Nanobody design against an archaeal SNase-like nuclease

The target is an SNase-like nuclease from Archaea, possibly a single domain of it: MKAQEPFALTALIALIGVSGCVQQTEPINELGLISYAVDGDTIRLSDGEYVRLIGINSTESGEKCFEEAKKHLASLVNNRLASMQSDEENRDKYGRLLRYVFVDDNFVNLELVESGNAFAFRFEPNTLYSGEFALAEEQARAAGKGCLWSKS

The starting nanobody, numbered sequentially along the chain, is: QVQLVESGGGLVQAGGSLKVSCAASGRTFYFPAMAWFRQAPGKEREFVSGIRGERYIYYADSVKGRFTISRDNTKNTVSLQMDSLKPEDTAVYYCAATRVPYGSLREESSYSYWGQGTQVTVSS

A model of the two together, with the target as the first chain:
């Protein structure tokens, strides 16, 4: 079947494409019990897995805002049940799960940027919410939010 | 408390077009998923279209190819462009949103925030 070939020909889903509906696959959703925040962008689940929060970057150990970012994330996630969604990649090169994390009604990845505790970080191909993260960082910076953007 | 407010409903002739929009009022929340449902007189409310993030777009079979959903994250709005309208599209159109997009986004139970609806009437 030439329909499973290079992109140039696959764009022509012949007469079959006329009558059929092409449905996008939904992201895989999973539940996880979070033990604790490891730092400002990494959490550990009760089953021993580590989760790297997609789309954001926190400060590194030893930097000014590291402890505040870690503490903030911990306040949102420690000992909580989370709904988690993947993007394009399941794990990073270190074996950590790559997830968007939701606790109660809070989109944790986004909240960390909105509160000035993490940077927006675009990392292809995991870009489902990249536009919103970028906007949230601009707004947090303009409003002087959190450890990252407040004036001392 | 966030409220969803629909606008843009009205009366249109069959074959015509109409755009309905929905915006959040009150304090601003990002909604990872938003959707449109509709309810015709005497019918159960049904899924029309939904959007998750920037790219995952869903349509009911009855509207696919005629309706286009879009969103503007800077204004936290979702819109539904409805082309080639039919009398069967006559309904109250409801905007729905969730802060936690877990489960099927085609189901009413997946959404915690609802607008009051806007009437769309398609005359023959």
């Amino acid at each position: 079947m030439k329909a499973q070939e290079p992109f140039a020909l696959t764009a022509l889903i012949a007469l079959i494409g006329v009558s059929g509906c092409v449905q996008q696959t939904e992201p895989i959703n999973e539940l996880g019990l979070i033990s604790y925040a490891v730092d400002g962008d990494t959490i550990r689940l009760s089953d021993g897995e580590y989760v790297r929060l997609i789309g954001i970057n926190s400060t590194e150990s030893g930097e000014k805002c590291f402890e505040e970012a870690k503490k903030h994330l911990a306040s949102l996630v420690n000992n909580r049940l989370a709904s988690m969604q993947s993007d394009e990649e399941n794990r990073d090169k270190y074996g950590r799960l790559l997830r968007y994390v939701f606790v109660d009604d809070n989109f944790v990845n986004l909240e960390l940027v909105e509160s000035g505790n993490a940077f927006a970080f675009r990392f292809e191909p995991n870009t489902l919410y990249s536009g919103e993260f970028a906007l949230a960082e601009e707004q947090a910076r303009a409003a002087g939010k959190g450890c990252l953007w407040s004036k001392s | 408390q966030v409220q969803l407010v629909e606008s843009g409903g009205g009366l249109v002739q069959a074959g015509g077009s109409l755009k309905v929009s929905c915006a959040a009022s009150g304090r601003t929340f990002y909604f990872p998923a938003m959707a449109w449902f509709r309810q015709a007189p005497g019918k159960e409310r049904e899924f029309v279209s939904g959007i998750r993030g920037e790219r995952y777009i869903y349509y009911a079979d009855s509207v696919k190819g005629r309706f286009t959903i879009s969103r503007d994250n800077t204004k936290n709005t979702v819109s539904l462009q409805m082309d080639s309208l039919k009398p069967e599209d006559t309904a109250v159109y409801y905007c729905a949103a969730t802060r936690v997009p877990y489960g099927s986004l085609r189901e009413e139970s997946s959404y915690s925030y609802w607008g009051q609806g806007t009437q769309v009437t398609v005359s023959s």

All structures and changes in binding described here come from computational prediction, not from experiments.

Round 1 changes the binder's Val100 to Phe. This CDR3 valine rests against the target's Phe102 and Asp105. Predicted binding is sharply reduced, and the starting design stays. The variant cannot be placed on the target with confidence, perhaps because a space that suits valine is too tight for a phenyl ring.

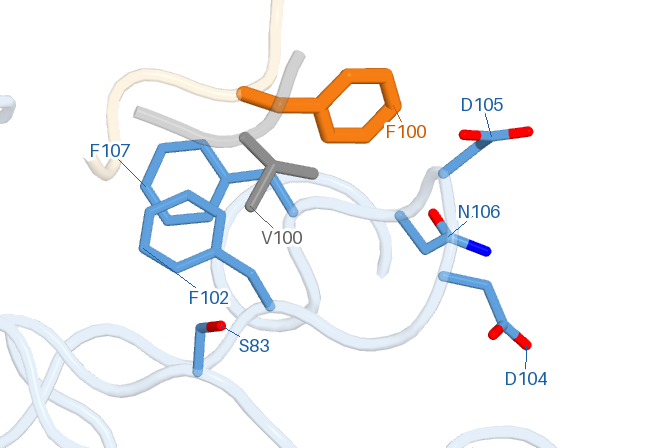
Val100 to Phe near the target's Phe102, Asp105 and Asn106, with the old side chain gray, the new one orange and target residues blue. Dashes in these pictures mark polar contacts in a single prediction; a bond that most other predictions lack is treated as absent in the text.

Round 2 combines Tyr56 to Leu in CDR2 with Pro101 to Phe in CDR3. Tyr56 lies against the target's Pro27 and Leu128, while Pro101 touches target Phe102 and hydrogen-bonds through its backbone to target Gln85. The predicted effect is strongly negative, and the pair is dropped. No reliable binding arrangement emerges, and either substitution could be responsible.

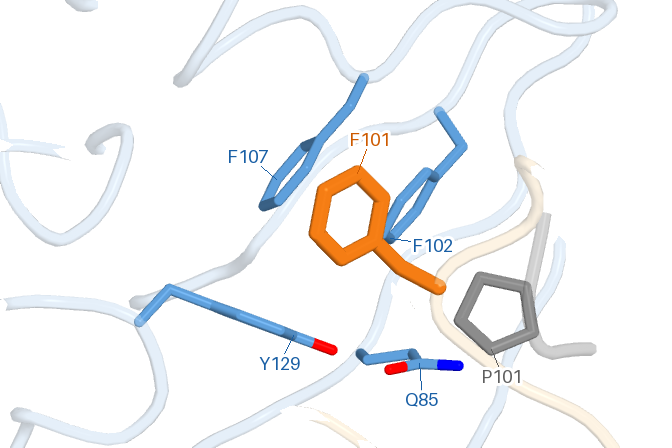
Pro101 to Phe, overlaid on the earlier design's pose, with the target's Gln85, Phe102, Phe107 and Tyr129.

In round 3, CDR3 Arg99, which has no consistent contact with the target, becomes Tyr. The substitution is computed to be highly unfavorable and is discarded. The modelled complex is uncertain, and the contacts do not explain why. The arginine may support the loop's shape, or its charge may suit this acidic target.

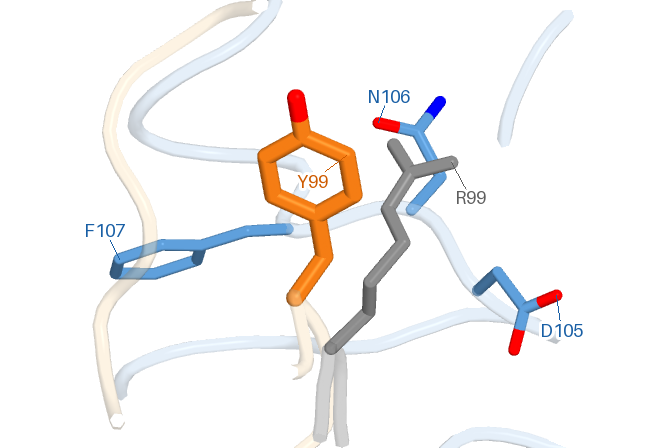
Arg99 to Tyr near the target's Asp105, Asn106 and Phe107.

Round 4 tries Gly53 to Pro in CDR2 and Ser104 to Lys in CDR3. Gly53 only grazes the target's Leu128 and Tyr129, and Ser104 just reaches its Glu26. Predicted binding is greatly reduced, so neither is kept. The binder's position becomes unclear. Proline may forbid a backbone shape that glycine allows, though the lysine could equally be the cause.

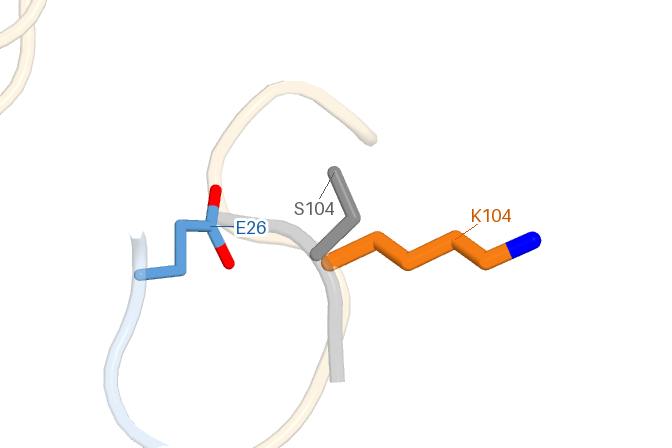
Ser104 to Lys, overlaid on the earlier design's pose, beside the target's Glu26.

Round 5 makes Tyr102 to Phe and Leu105 to Arg, both in CDR3. The binder's Tyr102 sits against the target's Asn29 and Ser83, and Leu105 brushes target Glu26. The pair has a large negative predicted effect and is set aside. With no dependable model of the complex, the loss of the hydroxyl cannot be separated from the arrival of a charge.

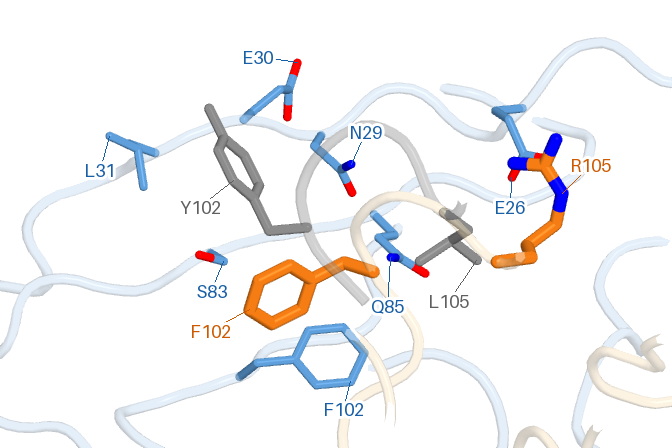
Tyr102 to Phe and Leu105 to Arg, with the target's Glu26, Asn29, Ser83 and Gln85.

Round 6 changes Pro101 to Val alone, at the CDR3 contact with the target's Gln85 and Phe102. Predicted binding is much reduced, and the starting design remains the best design so far. The variant has no well-defined placement. Since valine is similar in size and also nonpolar, the proline ring probably matters for holding the loop in shape.

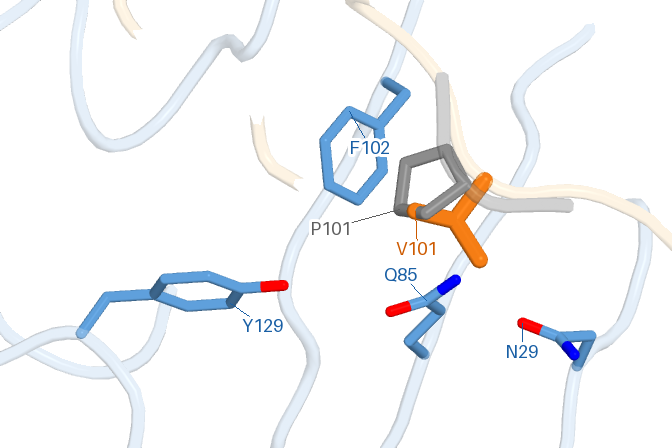
Pro101 to Val, overlaid on the earlier design's pose, with the target's Gln85, Phe102 and Tyr129.

Round 7 moves to CDR1 with Tyr30 to Met. The tyrosine leans on Glu132 in a target helix. Predicted binding is improved, and Met30 is carried forward. The methionine touches the target's Leu135 instead, which suggests that a slimmer, nonpolar side chain fits the hydrophobic part of this helix better than an aromatic ring does.

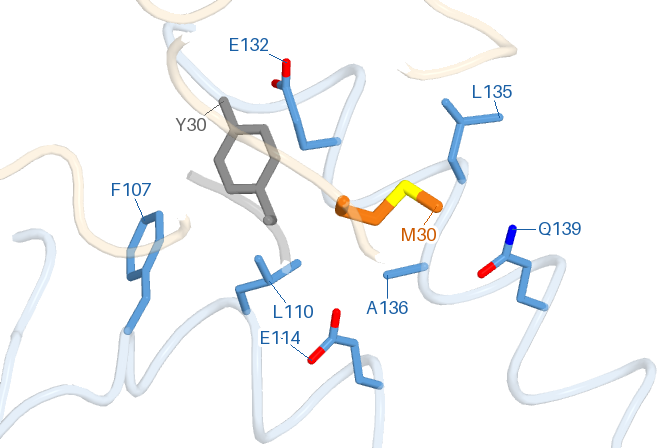
Tyr30 to Met among the target's Leu110, Glu132, Leu135 and Ala136.

Round 8 tests Tyr58 to Lys in CDR2, where the ring lies against the target's Glu26. The predicted effect is negative, so Tyr58 stays. The lysine makes only glancing contact with target Gln24, while the binder's Tyr56 picks up contact with Glu26. The new charge finds no salt bridge, and so probably offers little in exchange for the ring's packing.

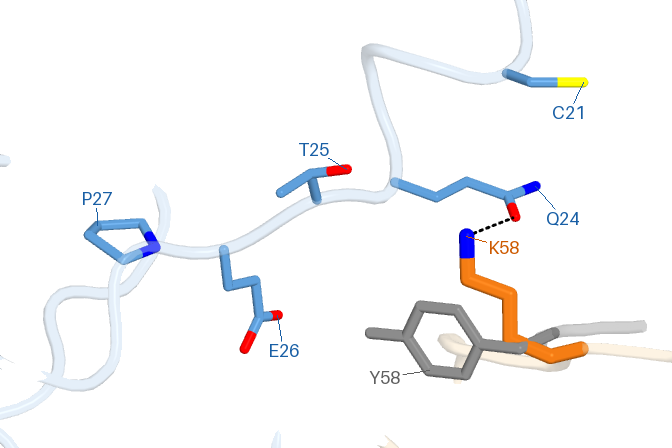
Tyr58 to Lys beside the target's Gln24, Thr25 and Glu26.

Round 9 changes the binder's Tyr102 to Arg. In the best design so far, this tyrosine contacts the target's Asn29, Ser83 and Phe102 and forms a backbone hydrogen bond to Asn29. The substitution is computed to be favorable and joins Met30. Arg102 keeps the backbone bond and the packing against Ser83 and Phe102, adds a backbone bond to target Gln85, and hydrogen-bonds to the backbone of target Asp104. Its long side chain can both pack and donate hydrogen bonds, which likely explains the gain. Meanwhile, the binder's Arg52 trades a salt bridge with target Glu26 for a hydrogen bond to target Tyr129.

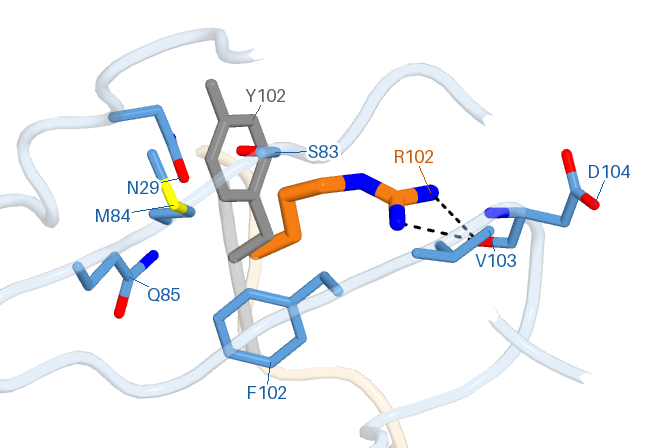
Tyr102 to Arg with the target's Asn29, Ser83, Gln85, Phe102 and Asp104.

Round 10 tries Tyr58 to Lys with Arg102 in place. Tyr58 now rests on the target's Thr25 and hydrogen-bonds to its backbone. Predicted binding is again reduced, and the lysine is dropped. It bonds to the backbone of target Gln24 instead, and the binder's Arg52 loses its bond to target Tyr129. A long, flexible, charged side chain seems a poor match for this spot.

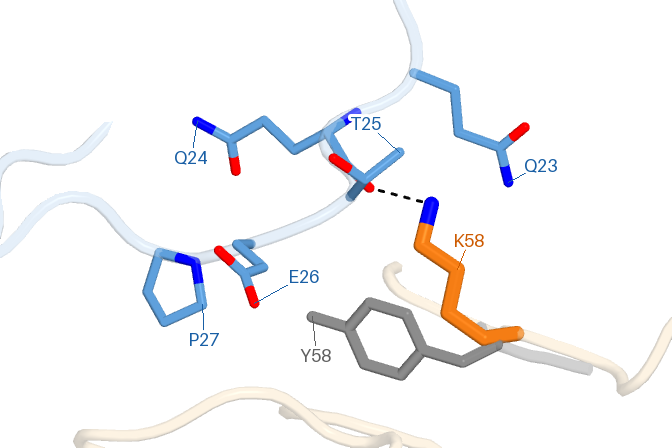
Tyr58 to Lys along the target's loop from Gln23 to Pro27.

Round 11 pairs Tyr56 to His with Tyr59 to Ser, both in CDR2. Tyr56 touches the target's Leu128, and Tyr59 has no lasting target contact. Predicted binding is essentially unchanged, and the pair is not adopted. His56 still meets Leu128 and Ser59 stays out of the interface, so a smaller ring appears adequate at 56. The binder's Arg55 loses its salt bridges to target Asp87 and Glu88 with no evident net cost.

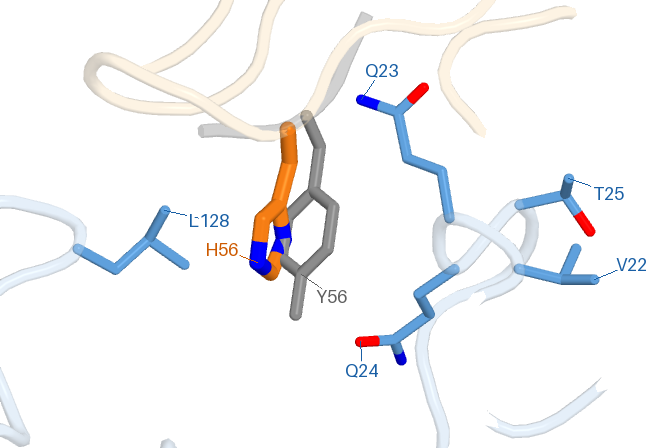
Tyr56 to His near the target's Gln24, Thr25 and Leu128.

Round 12 makes Met30 to Leu and Pro32 to Asp in CDR1. Met30 nestles against the target's Leu110, Leu135 and Ala136, and Pro32 against its Phe107, Leu110 and Tyr129. The predicted effect is severely negative, and both are rejected. No trustworthy arrangement of the complex is found. Placing a carboxylate on a hydrophobic patch is the likelier cause, although the leucine is not tested separately.

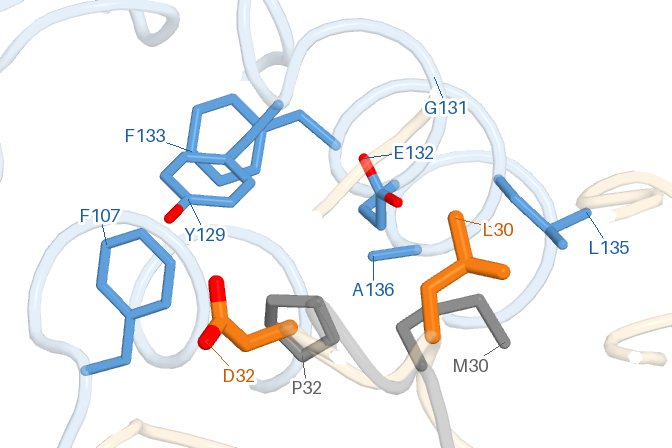
Met30 to Leu and Pro32 to Asp, overlaid on the earlier design's pose, with the target's Phe107, Tyr129, Leu135 and Ala136.

Round 13 changes Tyr58 to Asn, at the CDR2 contact with the target's Thr25. Predicted binding stays about level, and the tyrosine is retained. Asn58 hydrogen-bonds to target Glu26, and the binder's Tyr56 gains contact with target Gln24. These may offset the lost packing, so a ring does not appear essential here.

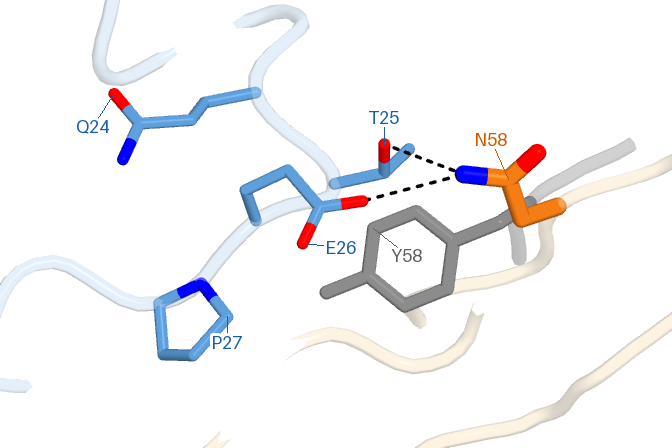
Tyr58 to Asn beside the target's Gln24, Thr25 and Glu26.

In round 14, CDR2 Arg52 becomes Val. The arginine lies against the target's Pro27 and Tyr129 and hydrogen-bonds to the latter. This is computed to be very unfavorable, so Arg52 stays. Valine keeps only the packing on Tyr129, and the binder's Arg102 loses its hold on target Asn29, Ser83 and Phe102. The long arginine therefore seems to help seat CDR3 as well as making its own contacts.

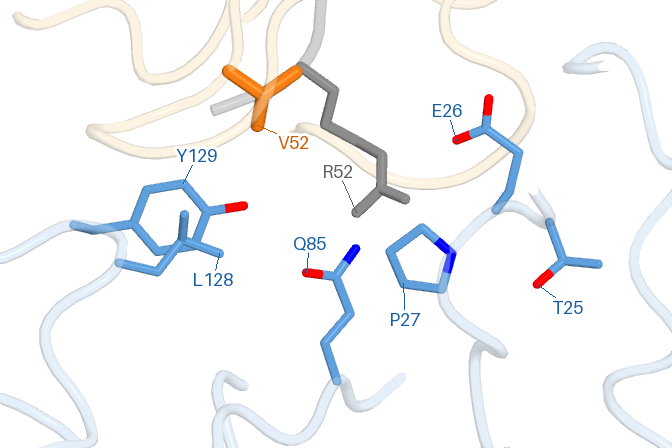
Arg52 to Val with the target's Glu26, Pro27 and Tyr129.

Round 15 combines Pro101 to Asn and Arg102 to Met in CDR3. Pro101 contacts the target's Gln85, Phe102, Phe107 and Tyr129, while Arg102 engages its Asn29, Ser83, Gln85, Phe102 and Asp104. Predicted binding is heavily reduced, and neither is kept. Asn101 makes no stable contact, and Met102 touches only Asn29. The binder's Pro32 and Arg52 also lose interactions, while its Asn73 meets target Gly131. The binder appears to shift as CDR3 lets go, though the share of each substitution is unknown.

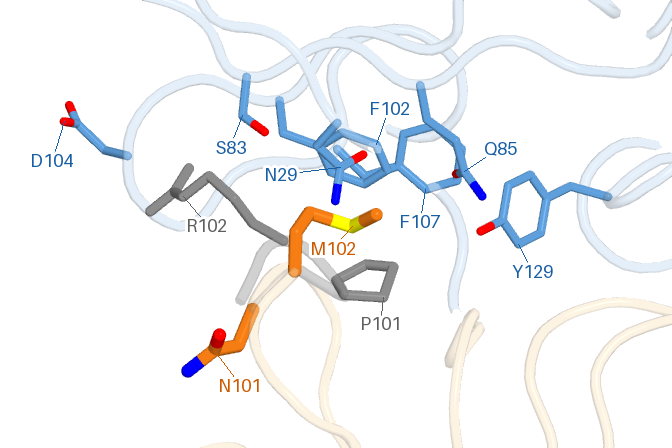
Pro101 to Asn and Arg102 to Met, with the target's Asn29, Gln85, Phe102 and Tyr129.

Round 16 tries Tyr58 to His in CDR2 with Gly103 to Asp in CDR3. Tyr58 packs and hydrogen-bonds at the target's Thr25, and Gly103 skims its Pro27. The predicted effect is roughly neutral, and the best design so far stands. His58 preserves the tyrosine's contacts and adds a hydrogen bond to Thr25, while Asp103 stays peripheral. The binder's Pro101 loses its backbone bond to target Gln85, so small gains and losses may cancel.

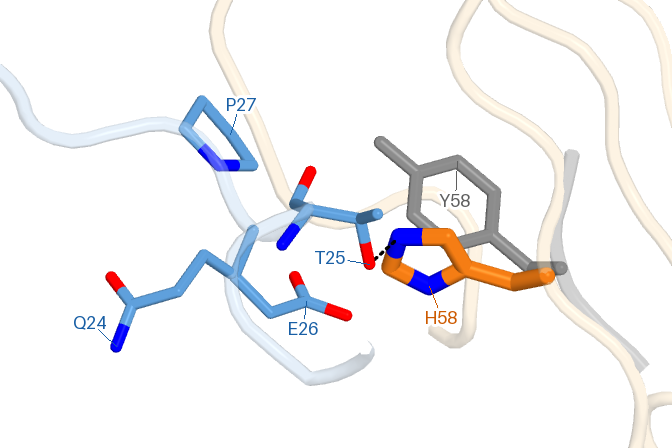
Tyr58 to His beside the target's Thr25, Glu26 and Pro27.

Round 17 makes Met30 to Ile in CDR1 and Glu54 to Asn in CDR2. Met30 touches the target's Leu110, Leu135 and Ala136. Glu54 forms a salt bridge with target Arg122, a backbone-to-backbone hydrogen bond with Leu128 and a bond to the backbone of Gly131. Predicted binding is improved, and both are kept. Ile30 lies against target Glu132, Leu135 and Ala136. Asn54 gives up Arg122 and Gly131 but keeps the Leu128 bond, packs against that residue and bonds to the backbone of target Thr127. A neutral amide may suit this loop on an acidic target, but the gain could come from either substitution.

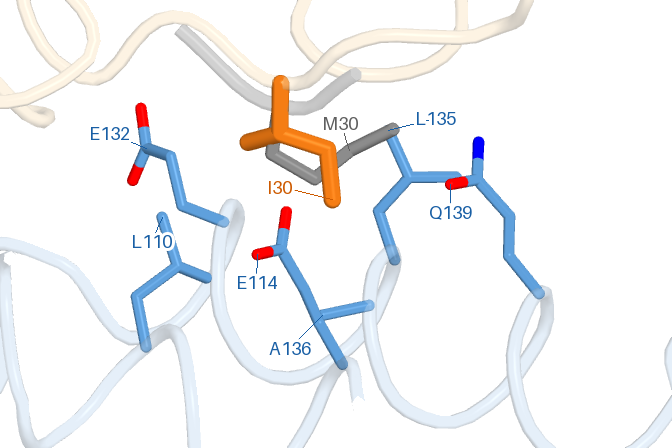
Met30 to Ile with the target's Leu110, Glu132, Leu135 and Ala136.

The best design overall carries Tyr30 to Ile, Glu54 to Asn and Tyr102 to Arg. Its predicted binding is greatly improved over the start, and its interface is modelled with confidence. Its sequence is: QVQLVESGGGLVQAGGSLKVSCAASGRTFIFPAMAWFRQAPGKEREFVSGIRGNRYIYYADSVKGRFTISRDNTKNTVSLQMDSLKPEDTAVYYCAATRVPRGSLREESSYSYWGQGTQVTVSS

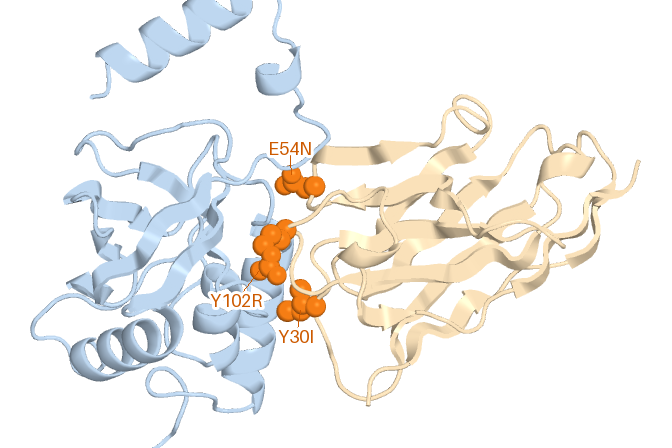
The whole final complex, with the target pale blue, the binder pale orange and the side chains that differ from the start as orange spheres.

Against this target, the predictions favor a compact Val100 and a rigid Pro101 in CDR3, set against the target's Phe102 and neighboring aromatics. They favor Arg102 next to these, packing and hydrogen-bonding around target Asn29, Ser83, Gln85 and Asp104. In CDR1 they favor a nonaromatic hydrophobic residue at 30, Met or Ile, on the target's Leu135 and Ala136, with Pro32 retained on the patch formed by Phe107, Leu110 and Tyr129.

In CDR2, the favored design has Arg52 reaching target Pro27 and Tyr129, and Asn54 following the target backbone at Thr127 and Leu128. Binder positions 56, 58, 59 and 103 look more tolerant, with Tyr, Asn or His all acceptable at 58. Arg99 is worth keeping, and in the final model it pairs with target Glu114. The binder's Arg55, Arg71 and Arg106 also meet acidic target residues, yet added positive charge is not reliably favorable. The predictions argue against Lys at 58, aromatic replacements at 99 or 100, shortening Arg52 and replacing Pro101. On the weaker evidence of paired substitutions, they also discourage Asp at 32 and Pro at 53.